Biochemist: A phenylalanine sits just ahead of the acidic tail of our target, a gene transfer agent family protein from Oceaniovalibus sp. ACAM 378.

The target sequence is: MANALKGEVAVTVAGKVWILLMDFNAMCAFEEETKLKVTEFMDQMENGGDLSAIHIRAFIWCMLLERQPDATKKDAGRVLSEDPDALTRALGAAFPDAEADTEEAPGEAKAAQG

The starting nanobody is: QVKLEESGGGSVQTGGSLRLTCAASGRVFILDAIGWFRQAPGKEREFVSGISRLTGKTGYADSVKGRFTISRDNAKNTVDLQMNSLKPEDTAIYYCAAKGVLRRGRSAEGYAYWGQGTQVTVSS

This is the structural model for those sequences.
């Protein structure tokens, strides 16, 4: 079961639940696997850069490792195929202050809980 | 890459209606907000409306609240802007724009992906 308070996101593939977590360890695993700086990869994703399918799959794979340490890159590919939005949900869960432009909040007292 | 294509622009009389559609293609799963900006001649682009692909939450500029409705169809990867009770001051080029979850605010600078724009003209 995913713990949303920790930023975990669940995806079901063929009856099995996979838990994604974008945390510092996932970022380190991505850098070890790809030899890319994770901050540059995320910046390219947000600014319209040309992203490699291999690196996108690696990003998902690294998010699986905390709860599924035996997850394979093929597992990551299946998760992405089944629920492509899972990547963006996991990023949103890790960086929760990013929603303001779709809702106008009077007083601006919304809890920008990071 | 992500590609955005607008359709549905045109000319109407004051009080008329138009429906704009933005079709997103490519790696759409990296996007959160898709919305509309508009630019009248000699003016800066301004936010009109936006919707989250992930949550369905919507936002509207004060000048269009109650007259415009934004909606999404995630199966088709489209976002529609229904524009009712149109006024001459709504005349502009309307741009579909999109951004991921890490950018905040309604500023055009936060949007990384843009369509080519579609003209909306509202005559007296």
């Amino acid at each position: 079961m995913a713990n949303a308070l920790k930023g975990e996101v669940a995806v079901t593939v063929a009856g099995k639940v996979w838990i994604l977590l974008m945390d510092f360890n996932a970022m380190c695993a991505f850098e070890e696997e790809t030899k890319l700086k994770v901050t540059e990869f995320m910046d390219q994703m947000e600014n319209g850069g040309d992203l490699s399918a291999i690196h996108i799959r690696a990003f998902i794979w690294c998010m699986l490792l905390e709860r599924q340490p035996d997850a394979t890159k093929k597992d990551a590919g299946r998760v992405l195929s089944e629920d492509p939005d899972a990547l963006t949900r996991a990023l949103g869960a890790a960086f929760p202050d990013a929603e303001a432009d779709t809702e106008e909040a009077p007083g601006e007292a919304k809890a920008a809980q990071g | 890459q992500v590609k955005l294509e607008e359709s549905g622009g045109g000319s109407v009389q004051t009080g008329g209606s138009l429906r704009l559609t933005c079709a997103a293609s490519g790696r759409v799963f990296i996007l959160d907000a898709i919305g509309w900006f508009r630019q009248a001649p000699g003016k800066e682009r301004e936010f009109v409306s936006g919707i989250s692909r992930l949550t369905g939450k919507t936002g509207y500029a004060d000048s269009v609240k109650g007259r415009f409705t934004i909606s999404r169809d995630n199966a088709k990867n489209t976002v529609d802007l229904q524009m009712n009770s149109l006024k001459p001051e709504d005349t502009a080029i309307y741009y579909c724009a999109a951004k991921g979850v890490l950018r905040r605010g309604r500023s055009a600078e936060g949007y990384a992906y843009w369509g080519q724009g579609t003209q909306v003209t509202v005559s007296s």

Numbering runs sequentially along each chain, without an antibody scheme. How do the two meet?

Structural biologist: That residue, target Phe95, lies against Leu102 in the binder's CDR3. The binder's CDR1 rests on hydrophobic helix residues, while basic side chains in CDR2 and CDR3 reach acidic ones on the target. All structures and binding effects here are computed, and only experiments could confirm them.

Biochemist: What happens with Val101 to Leu and Tyr113 to Asn, both in CDR3?

Structural biologist: The modelled interface deteriorates. Val101 packs against target Thr88, Leu91 and Gly92, and Tyr113 hydrogen-bonds to the backbone of target Met45 and Gly48. The variant has no reliable pose. Leucine may crowd the helix, or asparagine may fall short of tyrosine's reach.

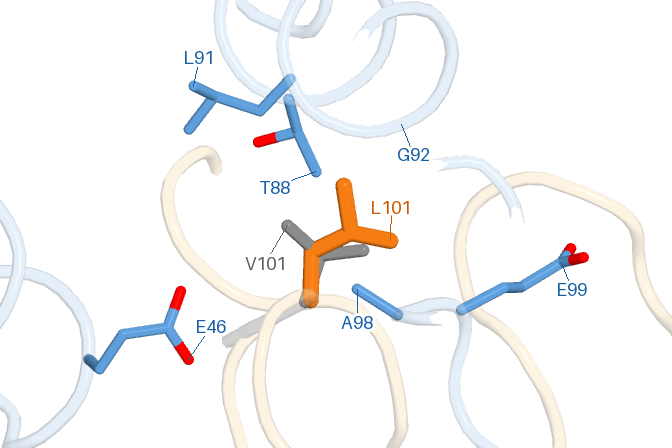
Val101 to Leu near target Thr88, Leu91 and Gly92, with the old side chain gray, the new one orange and target residues blue. Only one of the repeated predictions is pictured each time, with dashes for its possible hydrogen bonds; only those that persist from model to model count as bonds in the text.

Biochemist: And Phe29 to Leu in CDR1, with Lys57 to Ser in CDR2?

Structural biologist: This variant is predicted to bind more weakly, and its placement is uncertain. Phe29 lies against target Ile56, Leu80 and Pro84, a patch that leucine might fill less well. Serine also cannot keep Lys57's salt bridge to target Glu103, so either substitution could matter.

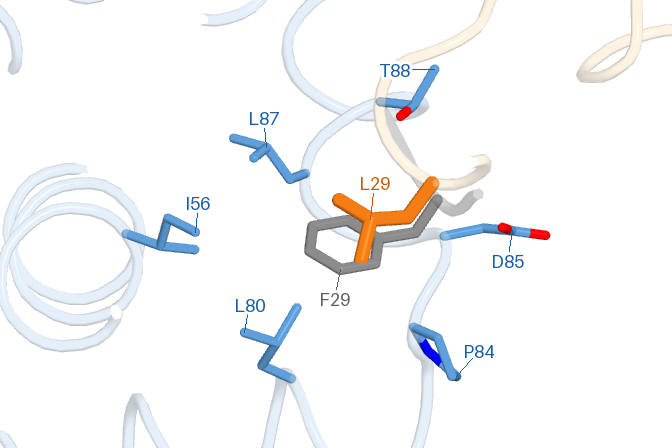
Phe29 to Leu beside target Ile56, Leu80 and Pro84.

Biochemist: What about Lys57 to Gly alone?

Structural biologist: The predicted effect is neutral, and the starting design remains the current lead. The bridge to target Glu103 disappears, as does a backbone hydrogen bond between binder Gly59 and target Thr102. Those links to the tail appear dispensable.

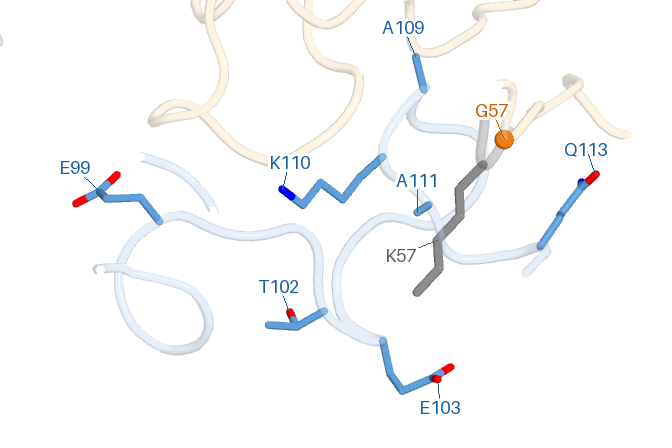
Lys57 to Gly near target Thr102 and Glu103.

Biochemist: Suppose we combine Ile51 to Phe in CDR2 with Gly100 to Met in CDR3?

Structural biologist: The predicted effect is negative. Ile51 only grazes target Thr102, and Gly100 just brushes target Glu46. Added bulk may disturb the loops, but with no dependable pose for the variant, that is conjecture.

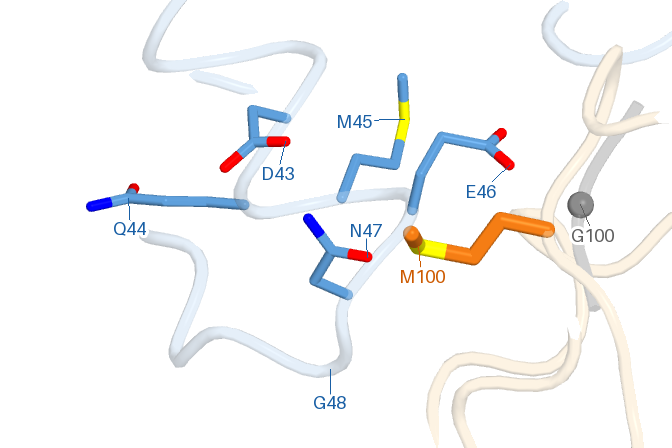
Gly100 to Met near target Met45 and Glu46, with the variant laid onto the earlier design's pose.

Biochemist: How does Arg103 to Phe in CDR3 fare?

Structural biologist: Weaker binding is predicted, with no convincing placement. Arg103 hydrogen-bonds to target Asn47, which a phenyl ring cannot do. With target Asp43 and Glu46 nearby, losing the positive charge may also hurt.

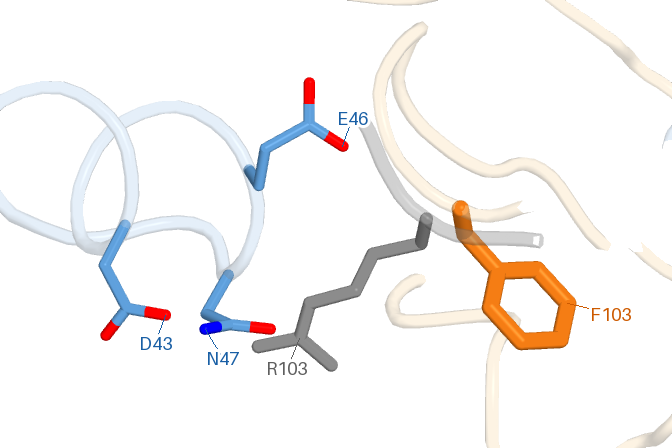
Arg103 to Phe near target Asp43, Glu46 and Asn47.

Biochemist: And Ile51 to Pro by itself?

Structural biologist: The modelled interface deteriorates, and no clear pose emerges. Isoleucine's faint touch on target Thr102 hardly explains that. Proline lacks a backbone NH and may distort the strand supporting CDR2.

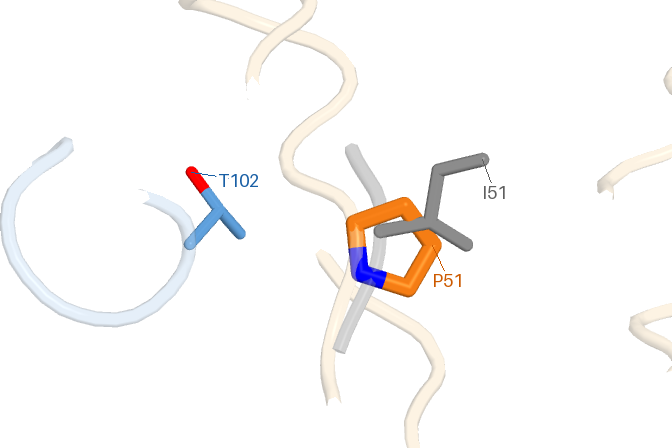
Ile51 to Pro near target Thr102, with the variant laid onto the earlier design's pose.

Biochemist: What of Ser52 to Arg together with Lys57 to Gly, both in CDR2?

Structural biologist: The pair is predicted to bind more tightly and becomes the current lead. Where serine skims target Thr102, arginine forms a salt bridge with target Asp97. Gly57 gives up the bridge to target Glu103, the pose shifts, and binder Lys99 loses its bridge to target Asp101. Since Lys57 to Gly alone is neutral, arginine probably drives the gain, at least alongside that glycine.

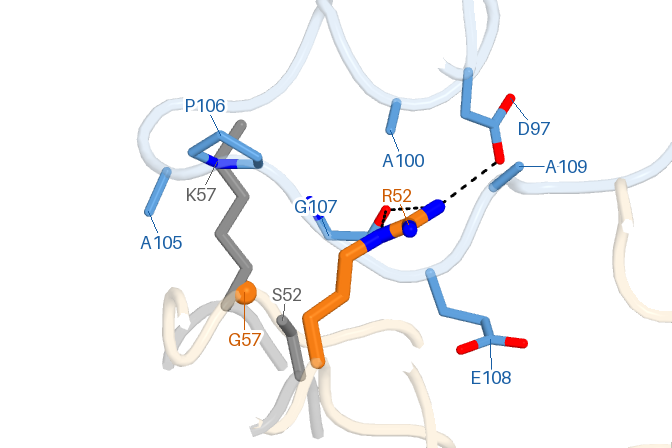
Ser52 to Arg and Lys57 to Gly near target Asp97, Ala105 and Pro106.

Biochemist: On that background, what does Ser107 to Ala in CDR3 do?

Structural biologist: Its predicted effect is negative. The pose moves, but neither side chain holds a steady contact with the target, so the contacts leave this unexplained.

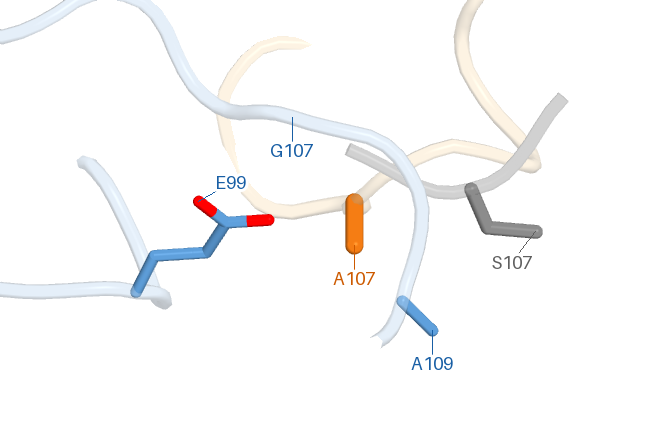
Ser107 to Ala near target Glu99, Gly107 and Ala109, with the old binder laid onto the new pose.

Biochemist: How about Phe29 to Pro with Arg106 to Trp in CDR3?

Structural biologist: The model predicts weaker binding and cannot place the variant reliably. In the current lead, Phe29 packs against target Ile56, Pro84 and Leu87, and its backbone hydrogen-bonds to target Thr88. Proline removes both the aromatic ring and the backbone NH. Arg106 only brushes the tail, though tryptophan could add its own penalty.

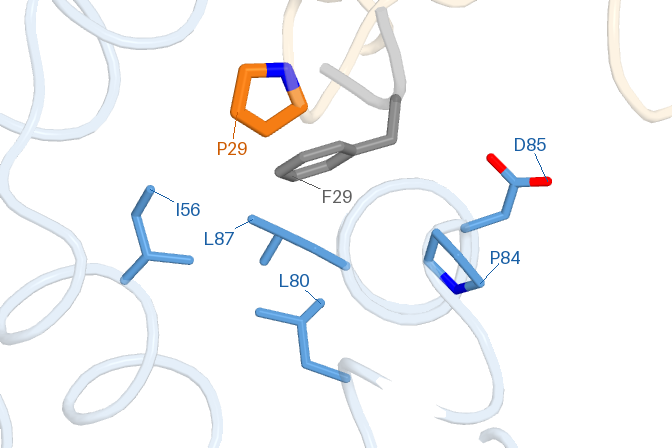
Phe29 to Pro beside target Ile56, Pro84 and Leu87.

Biochemist: And Phe29 to Val with Gly100 to Ala?

Structural biologist: The modelled interface deteriorates sharply, leaving no trustworthy pose. Valine may be too short for the patch Phe29 covers. Gly100 now makes a backbone hydrogen bond to target Glu46, where even a methyl group might interfere. The effects cannot be separated.

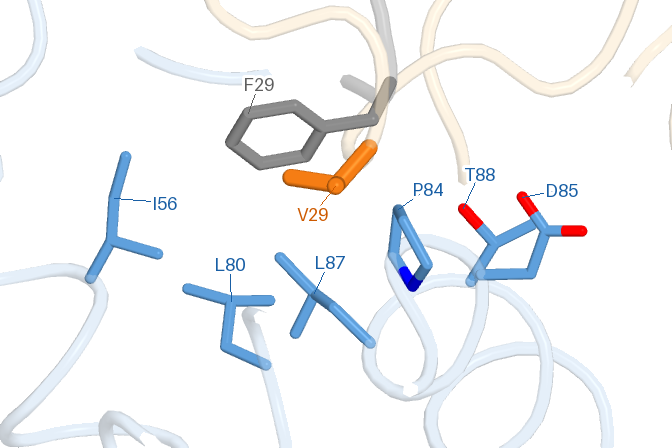
Phe29 to Val near target Ile56, Pro84 and Leu87.

Biochemist: What does Ile30 to Leu do in CDR1?

Structural biologist: The modelled interface improves, making this the current lead. Isoleucine packs against target Met45, while leucine reaches target Leu51 as well. Branching farther from the backbone seems to suit this hydrophobic surface. As the pose shifts, binder Lys99 regains its bridge to target Asp101, although binder Gly100 and Tyr113 lose hydrogen bonds to target Glu46 and Gly48, respectively.

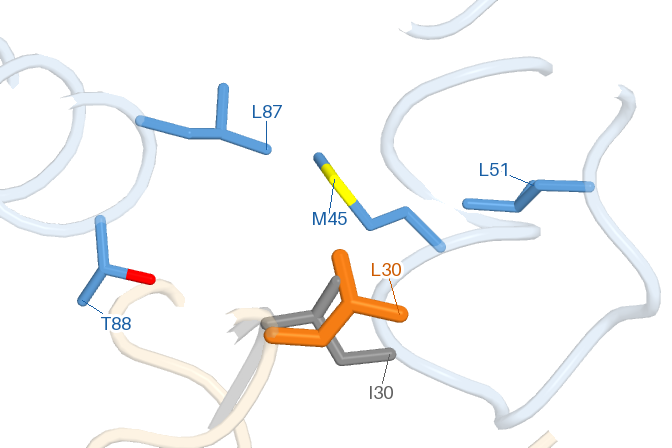
Ile30 to Leu beside target Met45 and Leu51.

Biochemist: What about Gly100 to Ser on its own?

Structural biologist: It is predicted to bind much more weakly. Serine packs against target Glu46, which glycine only grazes, and the pose shifts. Despite some new packing elsewhere, binder Leu102 loses its backbone hydrogen bond to Glu46, Lys99 its bridge to target Asp101, and Val101 its contact with target Gly92. The loop probably needs glycine's small size or flexibility.

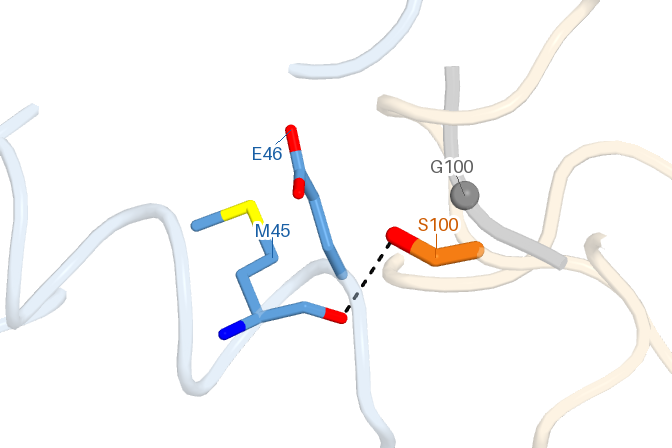
Gly100 to Ser beside target Met45 and Glu46.

Biochemist: And Tyr113 to Phe?

Structural biologist: Predicted binding is essentially unchanged, so the current lead keeps tyrosine. Either ring rests on target Gly48, suggesting the hydroxyl adds little in this pose.

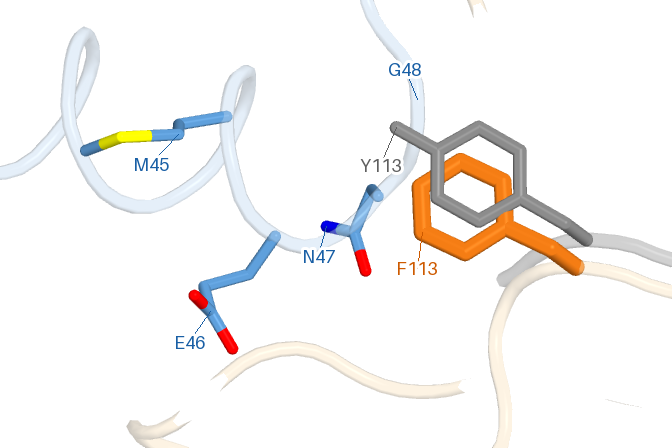
Tyr113 to Phe near target Met45 and Gly48.

Biochemist: What comes of Gly59 to Lys in CDR2 with Arg103 to Lys?

Structural biologist: The predicted effect is positive, and both enter the current lead. Glycine only skims the tail, whereas Lys59 hydrogen-bonds to the backbone of target Glu99. Lys103 retains arginine's packing on target Glu46 and hydrogen bond to target Asn47, adding a bond from its backbone to Glu46. Binder Lys99 loses its bridge to target Asp101. Either lysine, or both, could account for the gain.

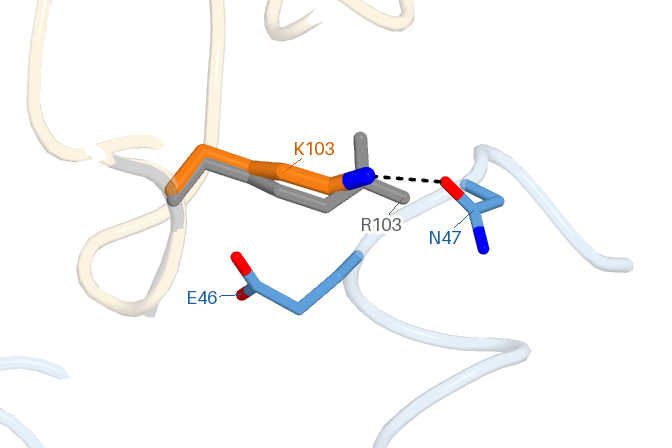
Arg103 to Lys beside target Glu46 and Asn47.

Biochemist: How about Ile34 to Leu in CDR1?

Structural biologist: The modelled interface is about the same, and isoleucine stays. Neither side chain steadily touches the target, consistent with a tolerated swap away from the interface.

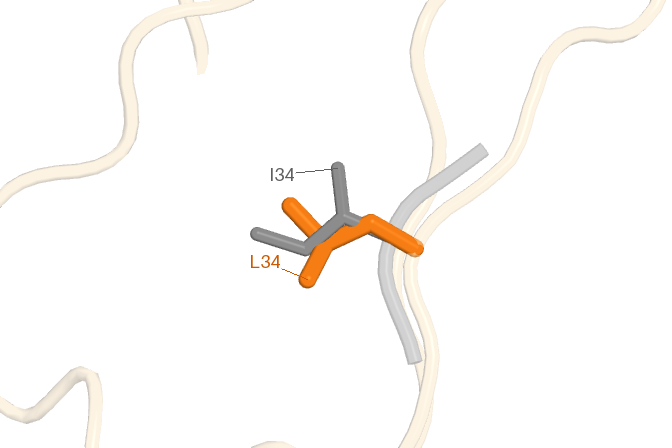
Ile34 to Leu, with no target residue close enough to be drawn.

Biochemist: And Arg52 to Ser with Lys103 to Arg?

Structural biologist: The predicted effect is strongly negative. Arg52 only grazes target Ala100 in the current lead, and serine makes no lasting contact. Arg103 keeps the bond to target Asn47 but loses lysine's hold on target Glu46. The pose shifts, and binder Val101 leaves target Thr88. Both substitutions undo parts of earlier gains, so neither can be singled out.

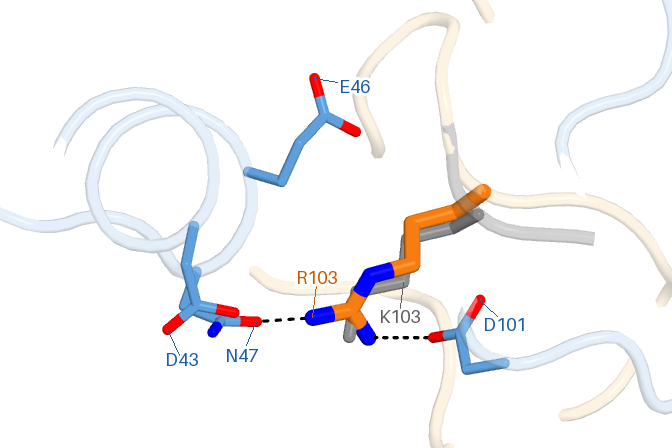
Lys103 to Arg near target Glu46 and Asn47, with the old binder laid onto the new pose.

Biochemist: What about Arg27 to Leu and Phe29 to Asn, both in CDR1?

Structural biologist: Far weaker binding is predicted. Arg27 hydrogen-bonds to the backbone of target Leu51 and packs against target Ile56, but leucine does neither. Asn29 gains a hydrogen bond to target Asp85 while abandoning target Ile56 and Leu87, and binder Leu30 loses target Met45 and Leu51. The new polar contact apparently cannot replace that hydrophobic packing.

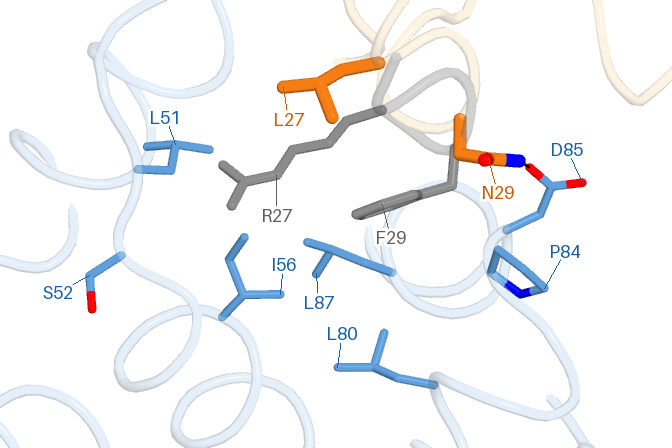
Arg27 to Leu and Phe29 to Asn near target Leu51, Ile56 and Asp85.

Biochemist: And Arg106 to Glu?

Structural biologist: The modelled interface improves, and this variant becomes the current lead. Neither residue has a steady target contact, so direct interactions do not explain a gain from adding negative charge near an acidic tail. It might ease repulsion within the binder's basic CDR3.

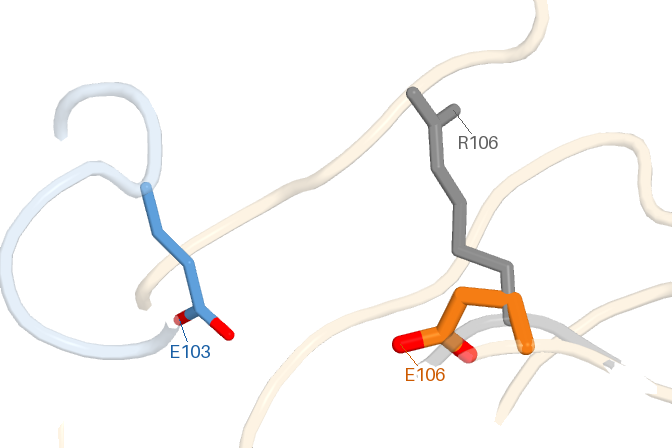
Arg106 to Glu near target Glu103.

Biochemist: Which design comes out best overall?

Structural biologist: That one, carrying Ile30 to Leu, Ser52 to Arg, Lys57 to Gly, Gly59 to Lys, Arg103 to Lys and Arg106 to Glu. It is predicted to bind far more tightly than the start, with a confidently modelled interface.

Its sequence is: QVKLEESGGGSVQTGGSLRLTCAASGRVFLLDAIGWFRQAPGKEREFVSGIRRLTGGTKYADSVKGRFTISRDNAKNTVDLQMNSLKPEDTAIYYCAAKGVLKRGESAEGYAYWGQGTQVTVSS

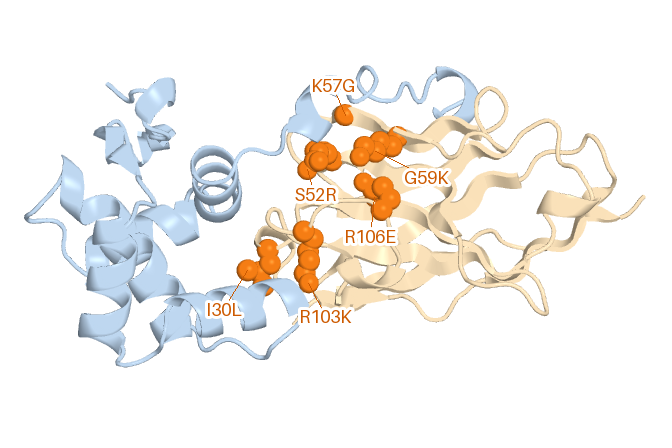
The whole final complex, with the target pale blue, the binder pale orange and side chains that differ from the start as orange spheres.

Biochemist: So what does this target want from a binder?

Structural biologist: The predictions favor hydrophobic packing bordered by well-placed basic residues. In CDR1, that means aromatic Phe29 against target Ile56, Pro84 and Leu87, Leu30 against target Met45 and Leu51, and Arg27 reaching the Leu51 backbone. In CDR3, Val101 covers target Thr88 and Leu91, Leu102 meets target Met42 and Phe95, and Lys103 engages target Glu46 and Asn47.

The best design also pairs long, positive side chains with the target's acids: binder Arg52 with Asp97 and Glu103, Arg53 with Asp85, Lys59 with Glu99, and Arg104 with Asp97. Positive charge is not favored everywhere, since binder position 106 does better as glutamate.

The predictions argue against a side chain at binder position 100, proline at 51, phenylalanine at 103 and alanine at 107. They also favor keeping Phe29, although every variant that replaces it carries another substitution too.